Client: The target is a co-chaperone DjlA N-terminal domain-containing protein from Pseudomonadaceae.

Target sequence: MLKTLKALFDRSEDDGRTPPGVEVAAAALLIEIGRADYESEAEEQKAIIEAIRLGSGLEDAELASLVAAAQESAKQSTSLYEFTTLINAQYSMNEKFALIEALWQVAAADGDIHKYEDHLIRRIAELLYVPHSDFIRAKLKVLGT

Starting minibinder: SANEFNRLLFELITALKKRRPLSEIAETAYRLVQAIQRLTGGDREKTKQMLAATFALLFRFMRMRQ

Structure prediction before any mutation:
Amino acid sequence: MLKTLKALFDRSEDDGRTPPGVEVAAAALLIEIGRADYESEAEEQKAIIEAIRLGSGLEDAELASLVAAAQESAKQSTSLYEFTTLINAQYSMNEKFALIEALWQVAAADGDIHKYEDHLIRRIAELLYVPHSDFIRAKLKVLGT
Amino acid sequence: SANEFNRLLFELITALKKRRPLSEIAETAYRLVQAIQRLTGGDREKTKQMLAATFALLFRFMRMRQ
């Protein structure tokens, strides 16, 4: 997973645009929050694979190879430290606050906030140097209406 | 852009978590693939690399029960 993020990051910098490596790191944090109680159904996975086929125009052999590589890579362990390090290097405090709001939105998407999700978002906010008052404000903004 | 990529990935994760209809999930995933192509400028090898990276993250989220 770290190698994949570095490859994306390095290639985007060559183009002079905002590096996609930090955006993928933010996405990885969203995914870690969202997967706590989620188990996909086979039909959802098939729909996504078909969308890749239609959107990319990949031939069946290339698609199968891409999907297999992605599934194998998905078994790798995740490190909050690696992702938060990339975000700390690139995000303003306003962008970090918006990310914390997004994490709460993903956690609340199925209607329940578990203690695990609360603790994980708190740890992420600490690693990002988001003040506790902003962490609470983001939580209340998303959940307290 | 990169902001579009994150927005669409967030929408897709949220739609999956909320159990939105398969048609909405598929359409959002299709738009995400298109956003990846825009980020790579349509470069075939860069697009395949970013697709693999992005969907590795998504398939981690979508871990199937046995």
């Amino acid at each position: 997973m770290l190698k994949t993020l570095k490859a994306l990051f390095d290639r985007s910098e060559d183009d002079g645009r905002t590096p996609p490596g930090v955006e993928v790191a933010a996405a990885a944090l969203l995914i870690e929050i969202g997967r706590a109680d989620y188990e996909s159904e086979a039909e959802e996975q098939k729909a996504i694979i078909e969308a890749i086929r239609l959107g990319s125009g990949l031939e069946d052999a290339e698609l199968a190879s891409l999907v297999a590589a992605a599934q194998e890579s998905a078994k790798q362990s995740t490190s909050l430290y690696e992702f938060t390090t990339l975000i700390n290097a690139q995000y303003s405090m306003n962008e970090k606050f918006a990310l914390i709001e997004a994490l709460w939105q993903v956690a609340a998407a199925d209607g329940d906030i578990h203690k695990y999700e609360d603790h994980l978002i708190r740890r992420i906010a600490e690693l990002l140097y988001v003040p506790h008052s902003d962490f609470i404000r983001a939580k209340l903004k998303v959940l307290g209406t | 852009s990169a902001n579009e990529f994150n927005r669409l990935l967030f929408e897709l994760i949220t739609a999956l978590k909320k159990r939105r209809p398969l048609s909405e999930i598929a359409e959002t995933a299709y738009r995400l693939v298109q956003a990846i192509q825009r980020l790579t400028g349509g470069d075939r090898e860069k697009t395949k690399q970013m697709l693999a990276a992005t969907f590795a993250l998504l398939f981690r989220f979508m871990r199937m029960r046995q």

Consultant: All the structures and binding effects we discuss are computed predictions, not measurements.

Client: In the first trial, does N6K make the binder hold the target more tightly?

Consultant: No, predicted binding is essentially unchanged. Binder Asn6 hydrogen-bonds to target Glu23; lysine makes that a salt bridge and adds a hydrogen bond to target Tyr91. Binder Lys17 loses its salt bridge to target Glu117, perhaps offsetting the gain. The start remains the parent, meaning the best design so far.

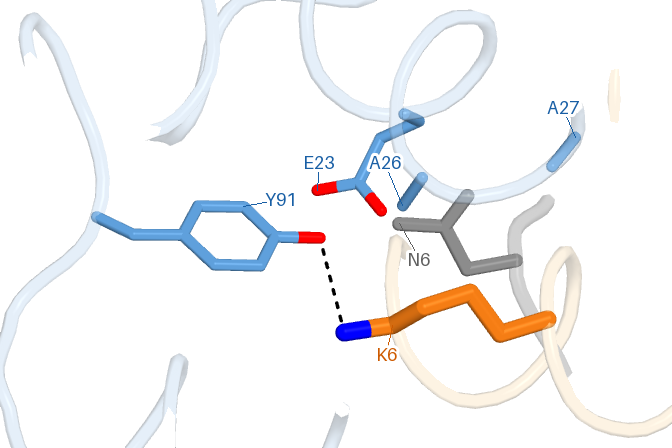
N6K with target Glu23 and Tyr91, showing the old side chain gray, the new one orange and target residues blue. In every panel, a dashed line is a polar contact in that particular model; the discussion ignores those that don't recur across predictions.

Client: Would ordering A26E give me a better binder?

Consultant: No, an equivalent one is expected, so the parent stays. In helix 2, binder Ala26 only grazes target Ala47 and Ala51. Glutamate rests against the latter but also approaches target Glu50, so repulsion may cancel the added packing.

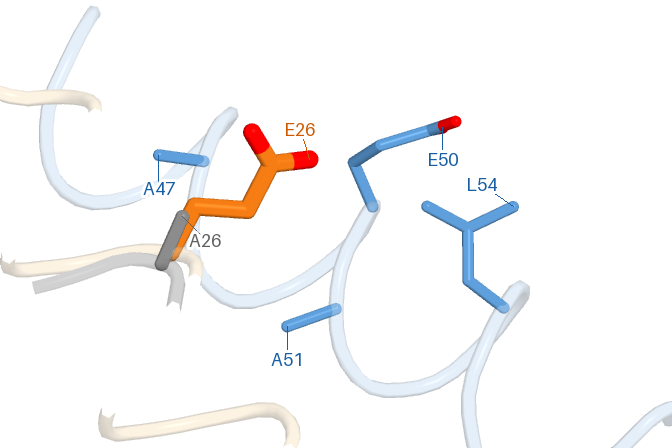
A26E with target Ala47, Glu50 and Ala51.

Client: Does A52S+A56R+M62A weaken binding?

Consultant: Yes, predicted binding is far weaker, and the variant has no reliable placement. In the parent's helix 3, Ala52 and Ala56 face target Ala70, while Met62 lies against target Ser40, Glu44, Gln45 and Ile48. Crowding by arginine or lost methionine packing could be responsible, but the effects cannot be separated.

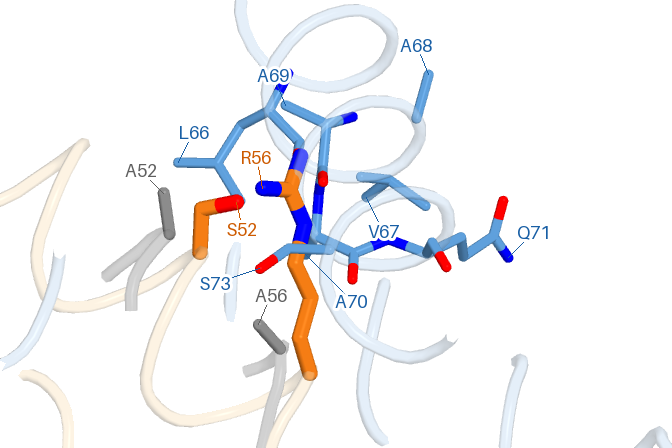
A56R and A52S laid onto the parent's pose, with target Leu66, Ala70 and Ser73.

Client: How do you rate L16W+K18M for affinity: positive, negative or null?

Consultant: Most likely null, by prediction. In helix 1, binder Leu16 touches target Tyr38, Glu44 and Ile48, of which tryptophan keeps only Glu44. Binder Met18 meets target Ala109 as lysine does. The binder shifts and picks up target Phe83 and Tyr91, which may compensate.

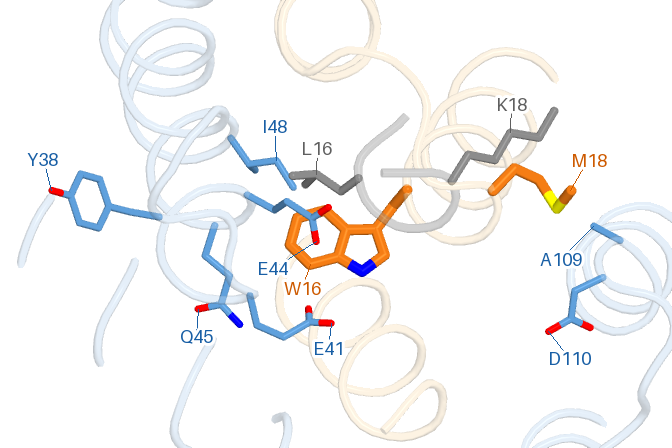
L16W+K18M with target Tyr38, Glu44, Ile48 and Ala109.

Client: Does N6L+L9K bind more tightly than the parent?

Consultant: No, modelled binding is weaker. Binder Leu6 cannot make asparagine's hydrogen bond to target Glu23, and binder Lys9 gives up leucine's contact with target Ala27 without finding a stable partner. The pose also moves. Either replacement could be the costly one.

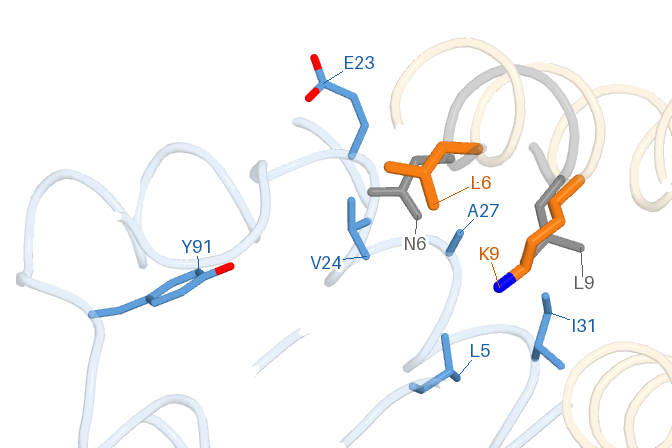
N6L+L9K with target Glu23, Ala27 and Tyr91.

Client: Would F55L+R60E be a better binder to order?

Consultant: Yes, it is predicted to be far better and becomes the parent. In helix 3, binder Phe55 contacts target Ile48 and Ile52, whereas leucine sits among Ile52, Val67 and Ala70. Binder Arg60 pairs with target Glu32 but lies near the like-charged Arg35; glutamate instead hydrogen-bonds to target Ser79 and touches Ala74 and Ser77. The binder resettles, bringing helix 1 against target Phe83 and Tyr91. A better hydrophobic fit and relief of repulsion are both plausible, though neither replacement is tested alone.

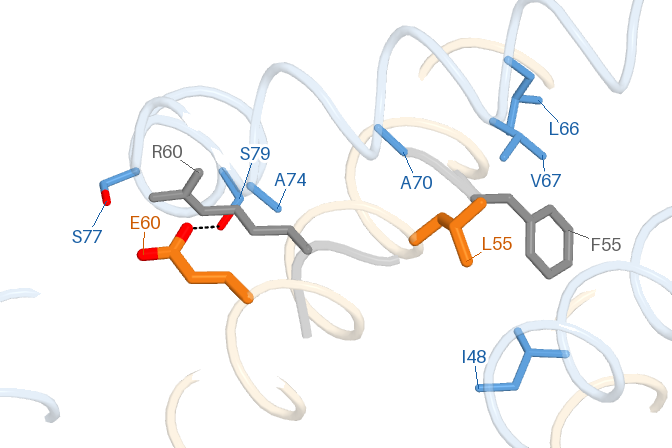
F55L+R60E with target Ile48, Val67, Ala70 and Ser79.

Client: Can you tell me whether A2V+A26L+A52V makes a weaker binder?

Consultant: Yes, much weaker in the predictions. Binder Val2 keeps alanine's contacts with target Tyr91 and Glu95, binder Leu26 reaches target Glu50, and binder Val52 extends from target Leu66 to Ala69 and Ala70. Added contact does not explain a loss. Both trials that enlarge binder Ala52 fare badly, so space there may be tight, but each includes other replacements.

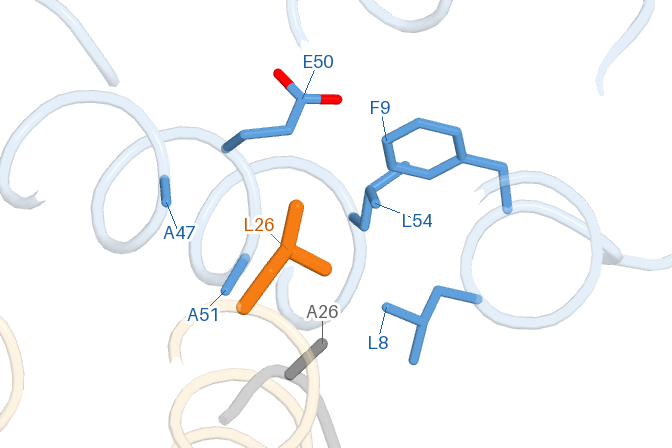
A26L with target Ala47, Glu50 and Ala51.

Client: Is R65G positive, negative or null for affinity?

Consultant: Negative, the prediction suggests. Binder Arg65, in the terminal loop, forms a salt bridge with target Glu44, while glycine makes no lasting contact. Losing that side chain probably costs more than a new salt bridge from binder Lys18 to target Asp110 returns.

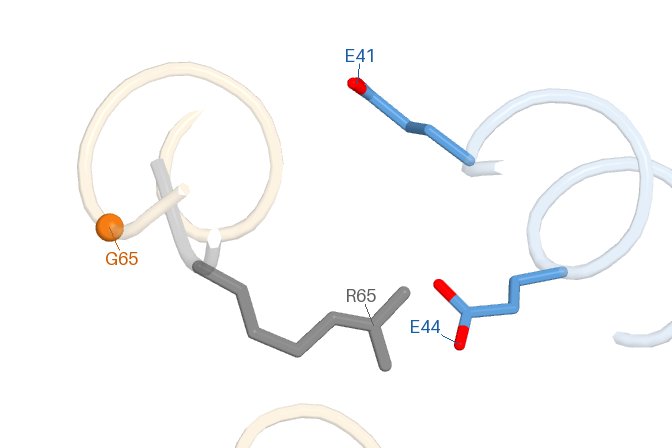
R65G with target Glu41 and Glu44.

Client: Does the F10A variant bind more tightly?

Consultant: Yes, predicted binding is tighter, and it becomes the parent. In helix 1, binder Phe10 leans on target Val106; alanine touches target Ala102 instead. Binder Ile13 now reaches target Val106, and binder Lys17 hydrogen-bonds to the backbone of target Val106 and Ala107. Removing the ring may let the helix seat more closely.

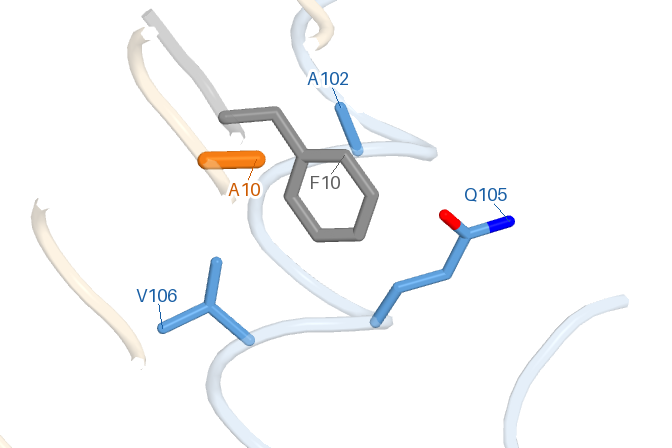
F10A with target Ala102, Gln105 and Val106.

Client: Would ordering A53S+E60L improve on what I have?

Consultant: No, a worse binder is expected. Binder Ser53 keeps alanine's contact with target Phe83 and adds Glu82. Binder Leu60 touches target Leu80 but lacks glutamate's hydrogen bond to target Ser79. That loss may be the cause, as may a polar hydroxyl beside the aromatic ring.

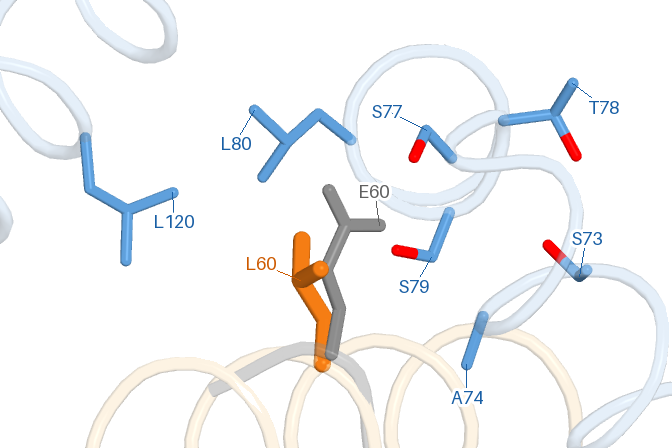
E60L with target Ser77, Ser79 and Leu80.

Client: Does L22Y make the binder weaker?

Consultant: Not weaker, just equivalent by prediction. At binder position 22, in helix 2, leucine and tyrosine both lie against target Glu43 and Glu44, so the ring seems tolerated without adding anything.

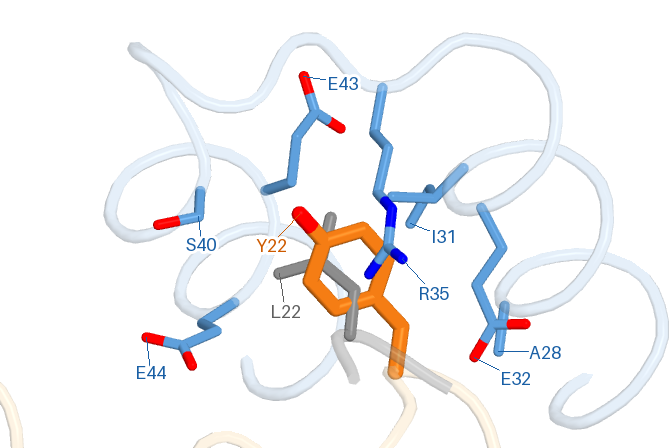
L22Y with target Glu43 and Glu44.

Client: What is your affinity rating for R19Y+R65W?

Consultant: Null, as modelled. Binder loop position 19 only skims the target with either residue. Binder Trp65 trades arginine's salt bridge with target Glu44 for a hydrogen bond to target Glu117. Unlike glycine, it finds another partner, which may explain the tolerance.

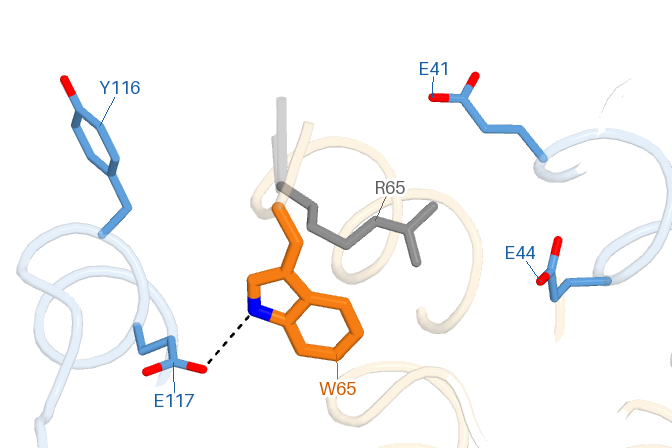
R65W with target Glu44, Tyr116 and Glu117.

Client: Is binding tighter with I13M+Q49R+L51I?

Consultant: Yes, it is computed to be tighter, and this becomes the parent. Binder Met13 keeps isoleucine's contact with target Val106 and also reaches Leu103. In helix 3, binder Gln49 hardly meets target Leu86, while arginine lies against it and forms a salt bridge with target Glu82. Binder Ile51 retains leucine's partners, target Ile52 and Leu66. Either the longer hydrophobic reach or the charge pair could help.

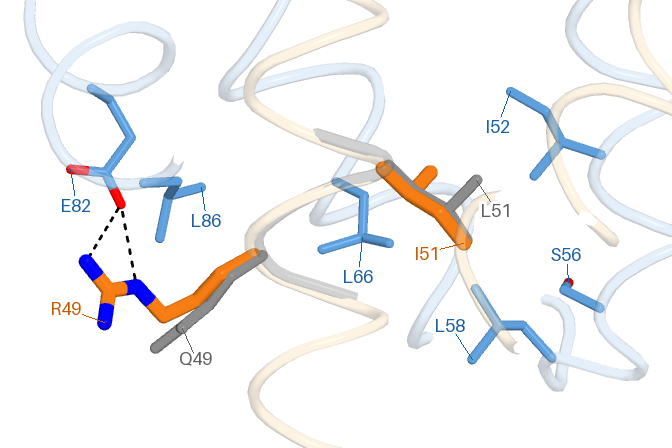
L51I and Q49R with target Ile52, Leu66, Glu82 and Leu86.

Client: Would R49E+I51L get me a better binder?

Consultant: No, an equivalent one is predicted, so the parent stays. Binder Glu49 loses the salt bridge to target Glu82, and binder Leu51 still touches target Ile52 and Leu66. That bridge thus looks dispensable, which points indirectly to binder Met13 for the previous gain.

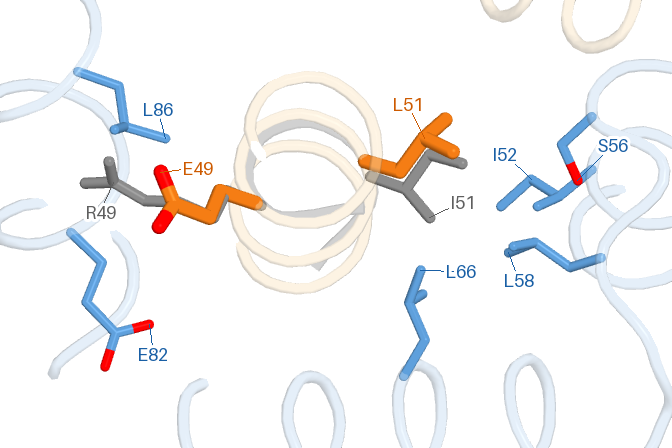
R49E+I51L with target Ile52, Leu66, Glu82 and Leu86.

Client: I wonder whether K18R+L57V weakens binding.

Consultant: No, predicted binding is about level. Binder Arg18 has less contact with target Ala109 than lysine has. In helix 3, binder Val57 preserves leucine's contact with target Phe83 and adds Ser79, so the small differences may balance.

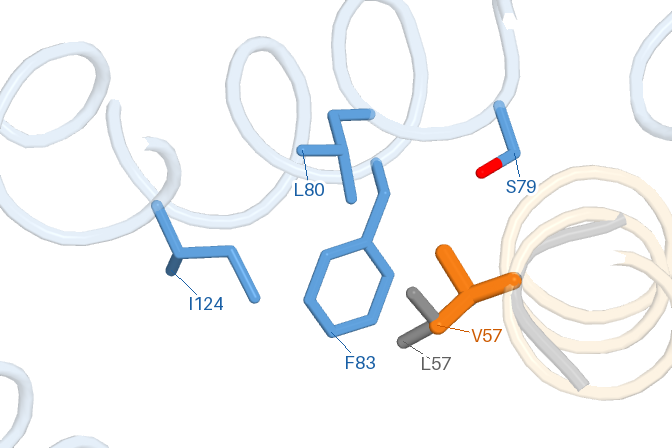
L57V with target Ser79 and Phe83.

Client: Would you call Q66L positive, negative or null?

Consultant: Most likely null for predicted affinity. The binder's terminal Gln66 has no settled partner, and leucine merely brushes target Glu41, a charged residue with little to offer it.

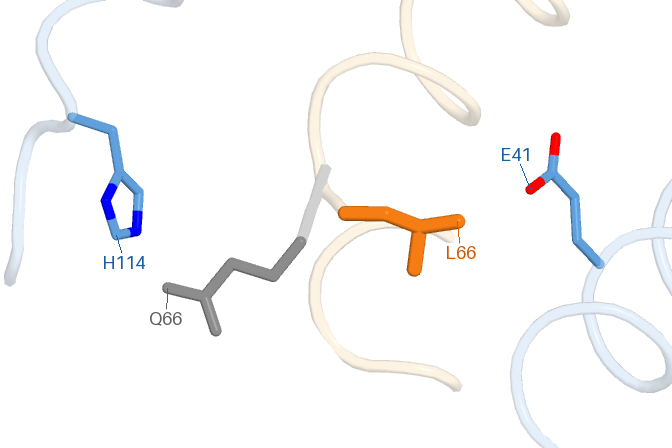
Q66L with target Glu41 and His114.

Client: Which design is best overall?

Consultant: The one carrying F10A+I13M+Q49R+L51I+F55L+R60E. It is predicted to bind far better than the start, with a confidently modelled interface.

Final sequence: SANEFNRLLAELMTALKKRRPLSEIAETAYRLVQAIQRLTGGDREKTKRMIAATLALLFEFMRMRQ

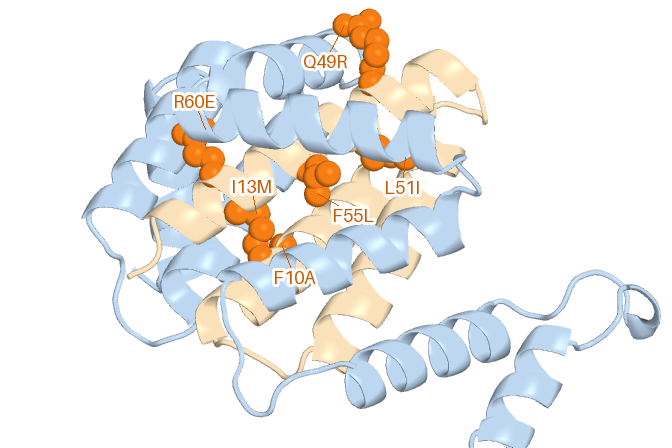
The final complex, with the target pale blue, the binder pale orange and side chains that differ from the start as orange spheres.

Client: What does this target want from a binder?

Consultant: The predictions favor hydrophobic side chains sized to fit. Binder Leu55 and isoleucine or leucine at 51 cover the patch around target Ile52, Leu66 and Val67, while binder Leu16, Ile25 and Ala29 cover target Ile48. A small binder Ala10 and a longer Met13 suit target Ala102, Leu103 and Val106. Binder Phe5, Leu9 and Leu57 meet target Phe83.

Around these they favor polar partners: binder Glu60 for target Ser79, binder Asn6 for target Tyr91, binder Lys17 for target Asp110 and Glu117, and a side chain at binder position 65 that can bond to a target glutamate.

They disfavor phenylalanine at binder position 10 and glycine at 65. Less certainly, since the replacements come in groups, they argue against enlarging binder Ala52 or Ala56, trimming Met62, charging Leu9 or making Glu60 hydrophobic. An extra contact or salt bridge alone does not reliably improve predicted binding.